# Interface replacements in a minibinder designed against ALG13

## The starting design and its site

The starting design is a 63-residue minibinder that lays two helices and their connecting loop against the UDP-N-acetylglucosamine transferase subunit ALG13. All structures and binding outcomes described here are computed predictions, not experimental measurements.

Target sequence: MGAKKVFVTVGTTKFDKLIEEVSKDEVLEVLHSLGYTFVQFQVGTGDSNERKHPKIHIKYDRYFENFAQEIESSDLIISHAGAGTCLEVLKQHKPLIVVINEDLMDNHQIELAQQLAKDGYLQCCTPRTLKDTLLERKFLQFKQYPNPDPRLFSRYLDKCMGFEIK

Starting design: MSRTERIKRRIRRMLRIIREFLRREIKSPRTEEGAVMLLQAQEAYDQLEEMLRRLEEEDDDDD

Co-folded model of the target and the binder:
């Protein structure tokens, strides 16, 4: 058995450049050299061409009935910068590489991913630098993400809105 | 004001609060609790933004 699995996900969005970059033979060979023999893609609303590889089992799906279980069964997550995905992966203490979509409109996702990488919780890159990131292997030595109350921010927001219990 | 308009107004207020929280906290020194709040905040922002978008589309479709 001993097969190691990579989950490559764009959540329910579109980031074909990520899917296409990981699907390249040169990147798949690096993953194989690291011991991964199964790559599961979540392509969301994208339209990436499906690839096959002689040494790696590859699957492409759009959505998963149980997203958390898909992360749980994986040994490495390569993800877009979606906060919900990042939170789930880090709560499960899985190695995480966040790949920045440089085409996105201005928001805090990129800044947050970069700051979490600076803090040591994950490794951050672009599609262009993903192969080098895998060869660097820093994502295998990550700081344990704290696992506090899942409602911590929602309680803060409720206070700001005046929804606190009297 | 309609019920839908009250909901949209509340969502917009929440989005402003979260945006200001993220702006202040992303580069500030943080506790472990603060680090968790940043991802939770961004997740909440993304969900509320999508909810608002859907509510605005429903108004366009229901002319």
């Amino acid at each position: 058995m001993g097969a190691k699995k990579v989950f490559v996900t764009v959540g329910t969005t579109k980031f074909d450049k990520l899917i296409e970059e990981v699907s390249k033979d040169e990147v798949l060979e690096v993953l194989h050299s690291l011991g991964y023999t199964f790559v599961q893609f979540q392509v969301g609303t994208g339209d990436s061409n499906e690839r096959k590889h002689p040494k790696i089992h590859i699957k492409y799906d759009r959505y998963f009935e149980n997203f958390a279980q898909e992360i749980e069964s994986s040994d490495l997550i390569i993800s877009h910068a979606g906060a919900g995905t990042c939170l789930e992966v880090l709560k499960q203490h899985k190695p995480l590489i966040v790949v920045i979509n440089e085409d996105l409109m201005d928001n805090h996702q990129i800044e947050l991913a970069q700051q979490l990488a600076k803090d040591g919780y994950l490794q951050c890159c672009t599609p262009r630098t993903l192969k080098d990131t895998l060869l660097e292997r820093k994502f295998l030595q990550f700081k344990q993400y704290p696992n506090p109350d899942p409602r911590l921010f929602s309680r803060y927001l409720d206070k700001c809105m005046g929804f606190e219990i009297k | 004001m309609s019920r839908t308009e009250r909901i949209k107004r509340r969502i917009r207020r929440m989005l402003r609060i979260i945006r200001e929280f993220l702006r202040r906290e992303i580069k500030s020194p943080r506790t472990e609790e603060g680090a968790v709040m940043l991802l939770q905040a961004q997740e909440a922002y993304d969900q509320l933004e999508e909810m608002l978008r859907r509510l605005e589309e429903e108004d366009d479709d229901d002319d």

On binder helix 1, Met14, Ile17, Ile18 and Phe21 cover a hydrophobic face formed by target Phe153, Tyr156, Leu157, Cys160 and Met161. On helix 2, Leu39 sits in a pocket lined by target Ala83, Cys86, Leu87, Leu112, Leu116 and Tyr145, while binder Gln40 and Asp46 supply hydrogen bonds. Each mutant is made from and compared with the template, meaning the best design so far. Replacements are always in the binder.

## The two helical faces

The first mutant combines Met14 to Lys, Gln42 to Gly and Asp61 to Ala, and it scores above the starting design. Lys14 keeps the methionine's contacts with target Leu157 and Met161, presumably through its aliphatic stem. Gln42 rests against target Ala83, Gln109 and Leu112, whereas glycine only grazes Ala83 and His108. Position 61 has no lasting contact in either form. The contacts do not readily explain the gain. All three replacements enter the template.

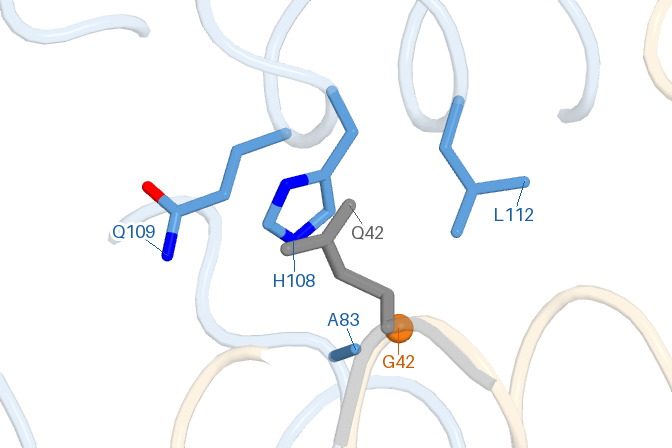
Gln42 to Gly beside target Ala83, His108, Gln109 and Leu112, with the old side chain in gray, the new residue in orange and target residues in blue. Only one of the repeated predictions is pictured each time, with dashes for its possible hydrogen bonds; the text follows the consensus of the predictions, so the two can differ.

Lys14 to Met, Ile18 to Thr, Leu39 to Ala and Gly42 to Met are together predicted to be very harmful. The mutant cannot be placed reliably on the target, so its contacts are unknown. Alanine is probably too small for the Leu39 pocket, although the other replacements may contribute.

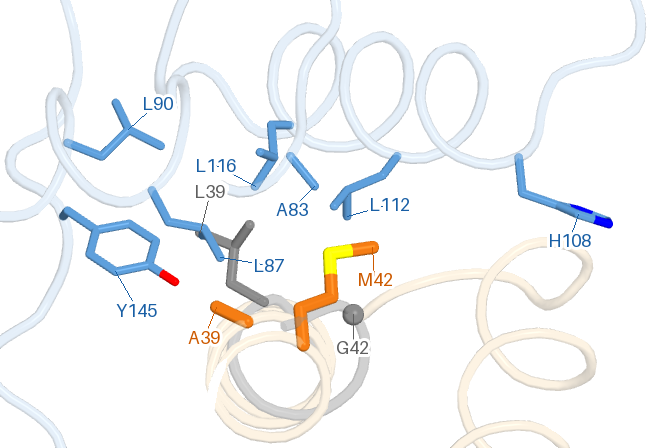
Leu39 to Ala and Gly42 to Met, with target residues including Ala83, Leu87, His108 and Leu112.

A mutant carrying Phe21 to Leu, Leu22 to Lys, Glu32 to Lys and Ala41 to Lys scores far below the template. Leu21 still meets target Phe153 and Tyr156, but without an aromatic ring, and Lys41 puts a charged side chain against that same Phe153. Either could outweigh the new salt bridge from Lys22 to target Asp106. Binder Arg24 and Asp46 also lose their hydrogen bonds to target Tyr156 and Gln109, respectively.

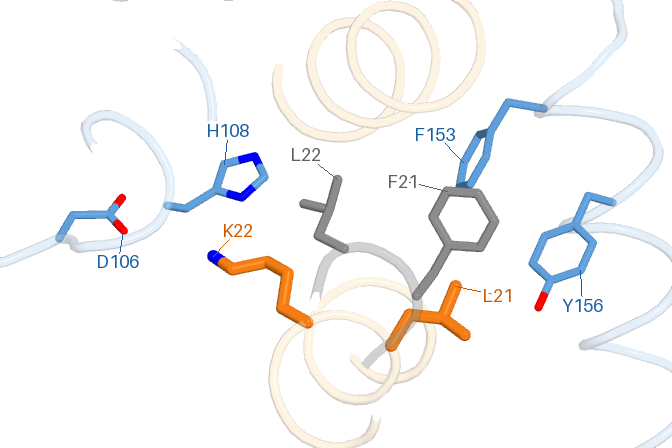
Phe21 to Leu and Leu22 to Lys, with target Asp106, His108, Phe153 and Tyr156.

For Val36 to Leu, Met37 to Asp, Glu43 to His and Asp46 to Tyr, all on helix 2, the predicted effect is strongly negative. No dependable binding mode emerges. In the template, Met37 lies against target Leu152, Phe153 and Tyr156, where a carboxylate would probably be costly to bury. Tyrosine may also be unable to reproduce the hydrogen bonds from Asp46 to target His108 and Gln109.

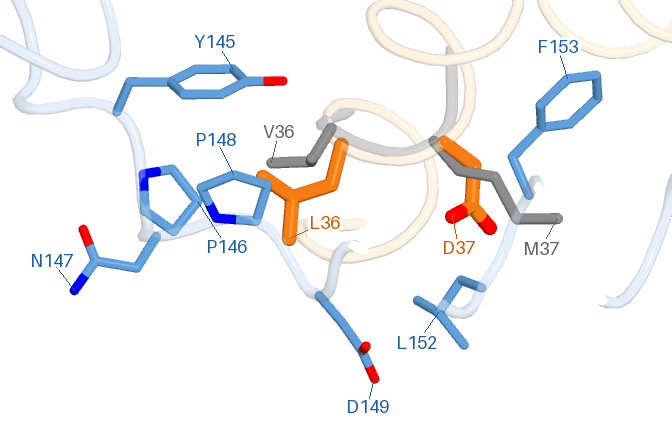
Val36 to Leu and Met37 to Asp, with target residues including Tyr145, Pro148, Leu152 and Phe153.

## The connecting loop and the rim

Ile18 to Thr, Ile26 to Leu, Glu32 to Asp and Tyr45 to Glu are predicted to be harmless as a set, scoring about level with the template. Asp32 gains a hydrogen bond to target Tyr121 and a salt bridge with target Lys143, and Glu45 hydrogen-bonds to target His108 where tyrosine only packed. However, Thr18 no longer reaches target Leu157, and Leu26 loses target Gln115. The gains and losses may cancel, and the template is unchanged.

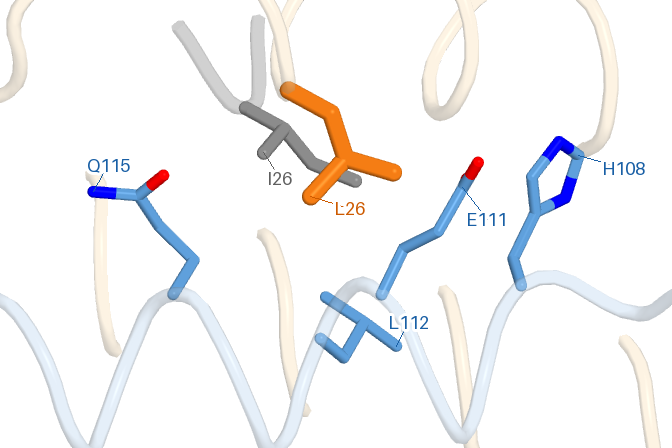
Ile26 to Leu, with target His108, Glu111, Leu112 and Gln115.

With Leu22 to Lys, Glu32 to Val, Ala35 to Pro and Tyr45 to Ala, the design scores far below the template. Positions 22 and 45 both let go of target His108, and Val32 lacks the glutamate's contact with target Pro146. Proline has no backbone amide hydrogen and may distort helix 2, which would fit the contacts also lost by binder Val36 and Glu43.

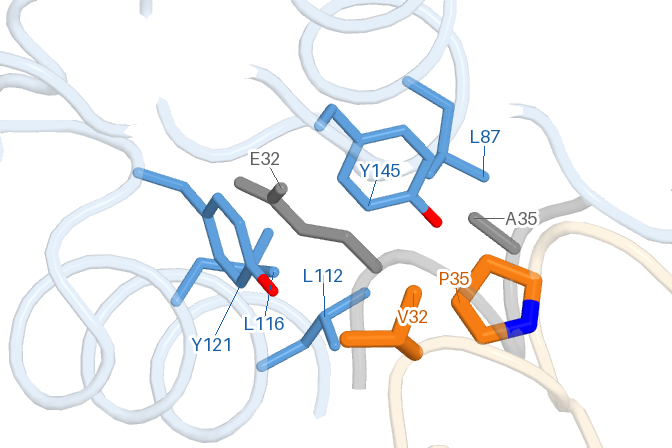
Glu32 to Val and Ala35 to Pro near target Leu112, Tyr121 and Tyr145, with the old binder laid onto the new pose.

The predicted effect of Ser28 to Arg, Pro29 to Asn and Asp46 to Glu is neutral. Neither loop position engages the target steadily, before or after. The longer Glu46 keeps the hydrogen bond to target Gln109 and exchanges the one to His108 for bonds to the backbone of target Ala83 and Gly84. These bring no evident net gain here, and the replacements are not kept.

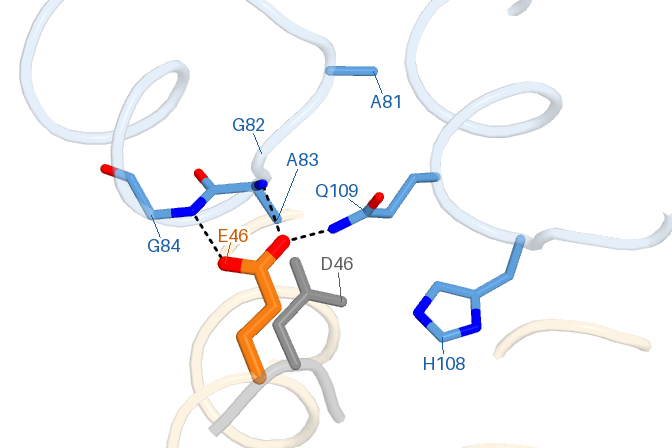
Asp46 to Glu, with target Ala81 through Gly84, His108 and Gln109.

## The helix 2 pocket and its surroundings

Arg10 to Ile, Arg24 to Glu, Glu32 to Asp and Leu39 to Val are jointly predicted to be harmful. Val39 still touches target Leu87, Leu116 and Tyr145 but falls short of Ala83 and Leu112, suggesting an underfilled pocket. On helix 1, Glu24 loses the arginine's hydrogen bond to target Tyr156, and Ile10 only brushes target Met161.

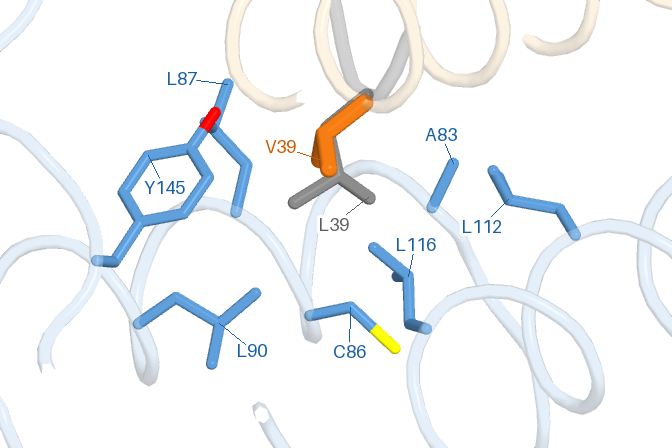
Leu39 to Val, with target residues including Ala83, Leu87, Leu112, Leu116 and Tyr145.

For Ile26 to Leu, Lys27 to Gly, Asp46 to Glu and Leu48 to Tyr, the predicted effect is positive. Two previously unengaged positions join the interface: the Gly27 backbone hydrogen-bonds to target Gln115, and Tyr48 lies against target Leu157. Leu26 adds a contact with target His108, and Glu46 again reaches the backbone of target Ala83 and Gly84. Because Leu26 and Glu46 each appear in a neutral mutant, glycine's backbone freedom and tyrosine's reach are plausible sources of the gain, though neither is isolated. This mutant becomes the template.

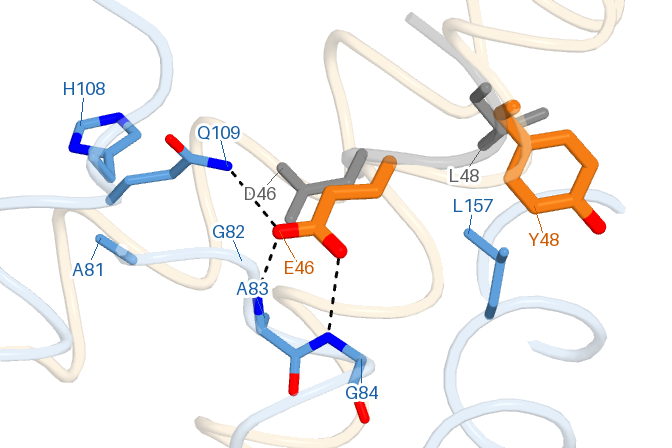
Asp46 to Glu and Leu48 to Tyr, with target residues including Ala83, Gly84, Gln109 and Leu157.

The combination of Leu22 to Ile, Val36 to Met, Ala41 to Lys and Glu49 to Ser scores far below the new template. Ile22 and Met36 both add contacts, and position 49 remains uninvolved. Lys41, however, lies against target Phe153 and Tyr156, while the hydrogen bonds to these residues from binder Gln40 and Arg24 disappear and Tyr48 leaves target Leu157. A long, charged residue may crowd a patch that accommodates alanine.

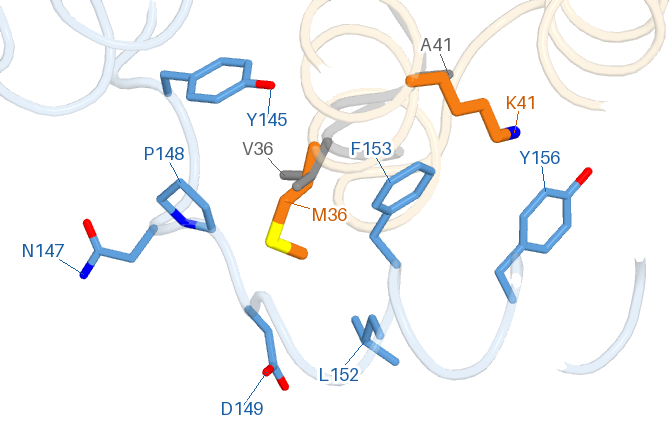
Val36 to Met and Ala41 to Lys, with target residues including Tyr145, Pro148, Phe153 and Tyr156.

Arg23 to Asp, Ala35 to Thr and Glu43 to Val are predicted to be harmless but bring no clear gain, so they are not carried forward. Asp23 and Thr35 make new contacts with target His108 and Tyr121, respectively, and Val43 meets target Ala83 and Leu87 instead of Gly84. Packing lost by binder Leu26, Leu39 and Gln40 may offset these additions.

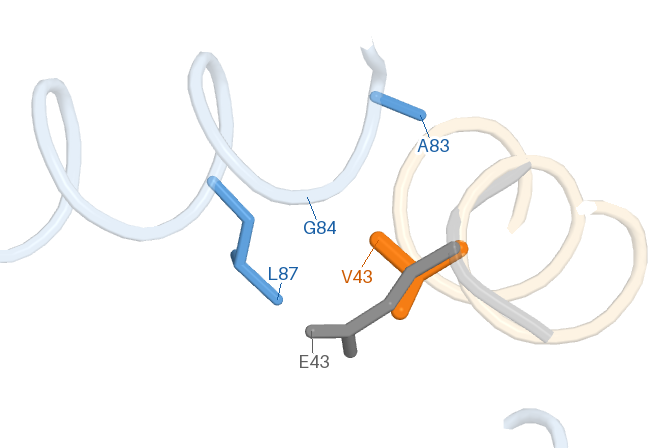
Glu43 to Val, with target Ala83, Gly84 and Leu87.

## Helix 1 and the loop contacts

A mutant with Ile17 to Val, Leu26 to Lys and Leu38 to Ile scores below the template. The shorter Val17 retains target Leu157 and Cys160 but loses Met161 and Glu164. Lys26 forms a salt bridge with target Glu111 in place of leucine's broader packing, while Ile38 still meets target Leu112. Reduced nonpolar coverage is a likely cause.

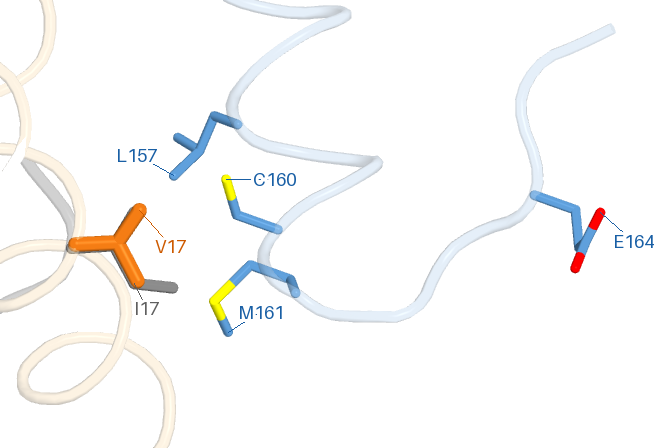
Ile17 to Val, with target Leu157, Cys160, Met161 and Glu164.

Together, Arg13 to Gly, Leu22 to Tyr, Gly27 to Arg and Glu43 to Asp have a negative predicted effect. Gly13 gives up the arginine's salt bridge with target Glu164 and may loosen helix 1, and Arg27 lacks the backbone hydrogen bond to target Gln115. The other two seem less disruptive, since Tyr22 stays on target His108 and Asp43 keeps target Gly84 while adding Leu87.

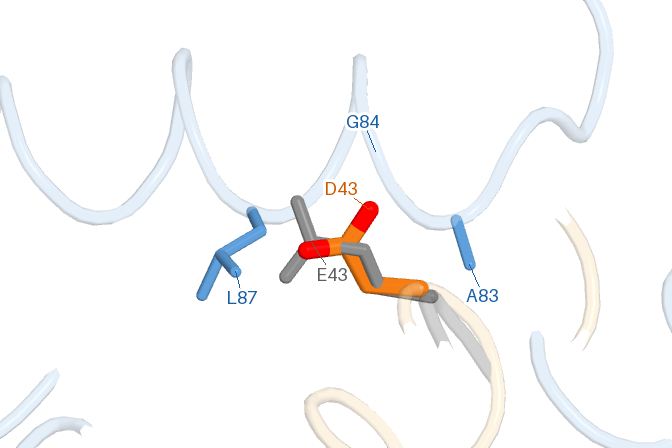
Glu43 to Asp, with target Ala83, Gly84 and Leu87.

## The middle of helix 2 and its flanks

Arg13 to Lys, Phe21 to Leu, Arg24 to Leu and Glu46 to Gln are predicted to be strongly harmful in combination. Gln46 still hydrogen-bonds to target Gln109 but not to the Ala83 and Gly84 backbone, whose amides may prefer a carboxylate. Lys13 loses the salt bridge with target Glu164, Leu24 loses the hydrogen bond to target Tyr156, and Leu21 keeps its partners with a smaller side chain. The cost may be spread over several sites.

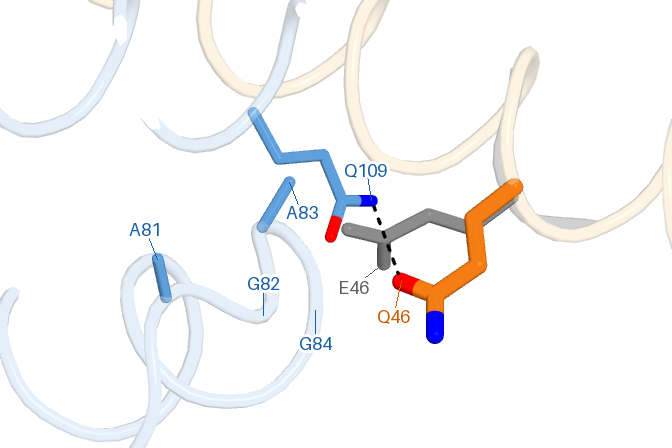
Glu46 to Gln, with target Ala81 through Gly84 and Gln109.

The mutant bearing Gly27 to Asn, Leu38 to Val and Gln40 to Ile scores far below the template. Ile40 touches target Pro148 and Phe153, but its side chain cannot replace glutamine's hydrogen bonds to the backbone of target Asp149 and Phe153. Asn27 loses the bond to target Gln115. As Val38 remains on target Leu112, the polar losses are the likelier explanation.

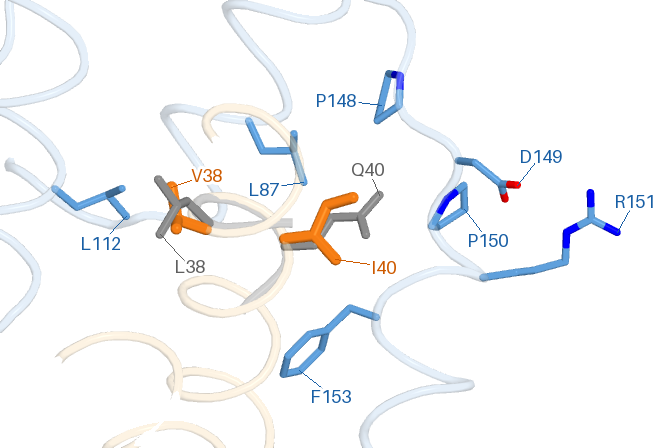
Gln40 to Ile and Leu38 to Val, with target residues including Leu112, Pro148, Asp149 and Phe153.

With Arg13 to Tyr, Ser28 to Asp, Leu39 to Asn and Glu43 to Arg, the predicted effect is large and negative. Asn39 only skims target Gly84 and Leu87, Arg43 finds no stable partner, and Tyr13 cannot form the salt bridge with target Glu164. The binder shifts on the target and sheds helix 1 contacts, plausibly because a polar amide anchors poorly in the hydrophobic pocket.

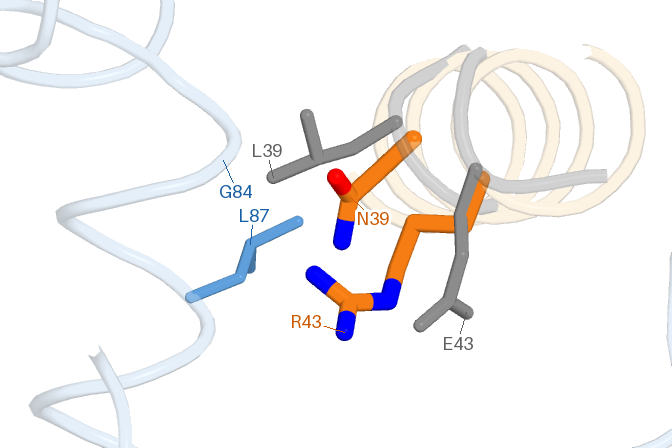
Leu39 to Asn and Glu43 to Arg near target Gly84 and Leu87, with the old binder laid onto the new pose.

## The interface as a whole

The best design carries Met14 to Lys, Ile26 to Leu, Lys27 to Gly, Gln42 to Gly, Asp46 to Glu, Leu48 to Tyr and Asp61 to Ala. It scores above the starting design, and its interface is predicted with confidence.

Final design: MSRTERIKRRIRRKLRIIREFLRRELGSPRTEEGAVMLLQAGEAYEQYEEMLRRLEEEDDADD

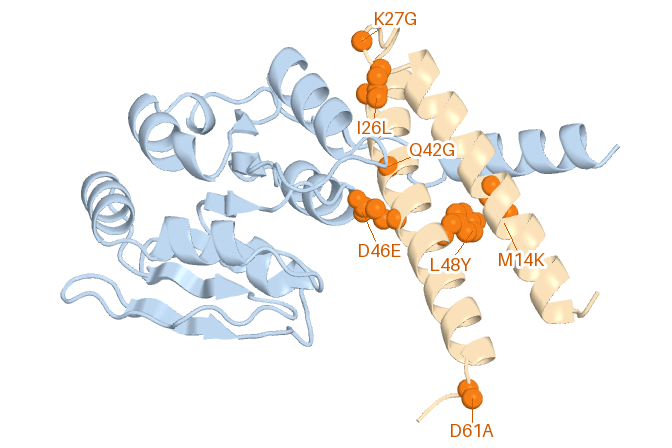
The final complex, with the target in pale blue, the binder in pale orange and side chains that differ from the start as orange spheres.

Every mutant combines several replacements, so preferences at single positions are inferences. The predictions favor a binder that covers two hydrophobic sites. Leucine at position 39 fills the pocket around target Leu87 and Leu112. Binder Ile17, Phe21, Met37 and Tyr48, with a small alanine at 41, cover the target helix from Leu152 to Met161.

Around these sites, they favor arginines at 13 and 24 for target Glu164 and Tyr156, glutamine at 40 for the target backbone, and a carboxylate at 46 near target Gln109. In the loop, they favor an aliphatic residue at 26 followed by glycine. Binder positions 18, 23, 28 and 29 appear to tolerate some change.

The predictions disfavor a smaller or polar residue at 39, aspartate at 37, lysine at 22 or 41, loss of the ring at 21 and proline within helix 2. Extra contacts at the rim bring no predicted gain in the mutants that also give up central packing.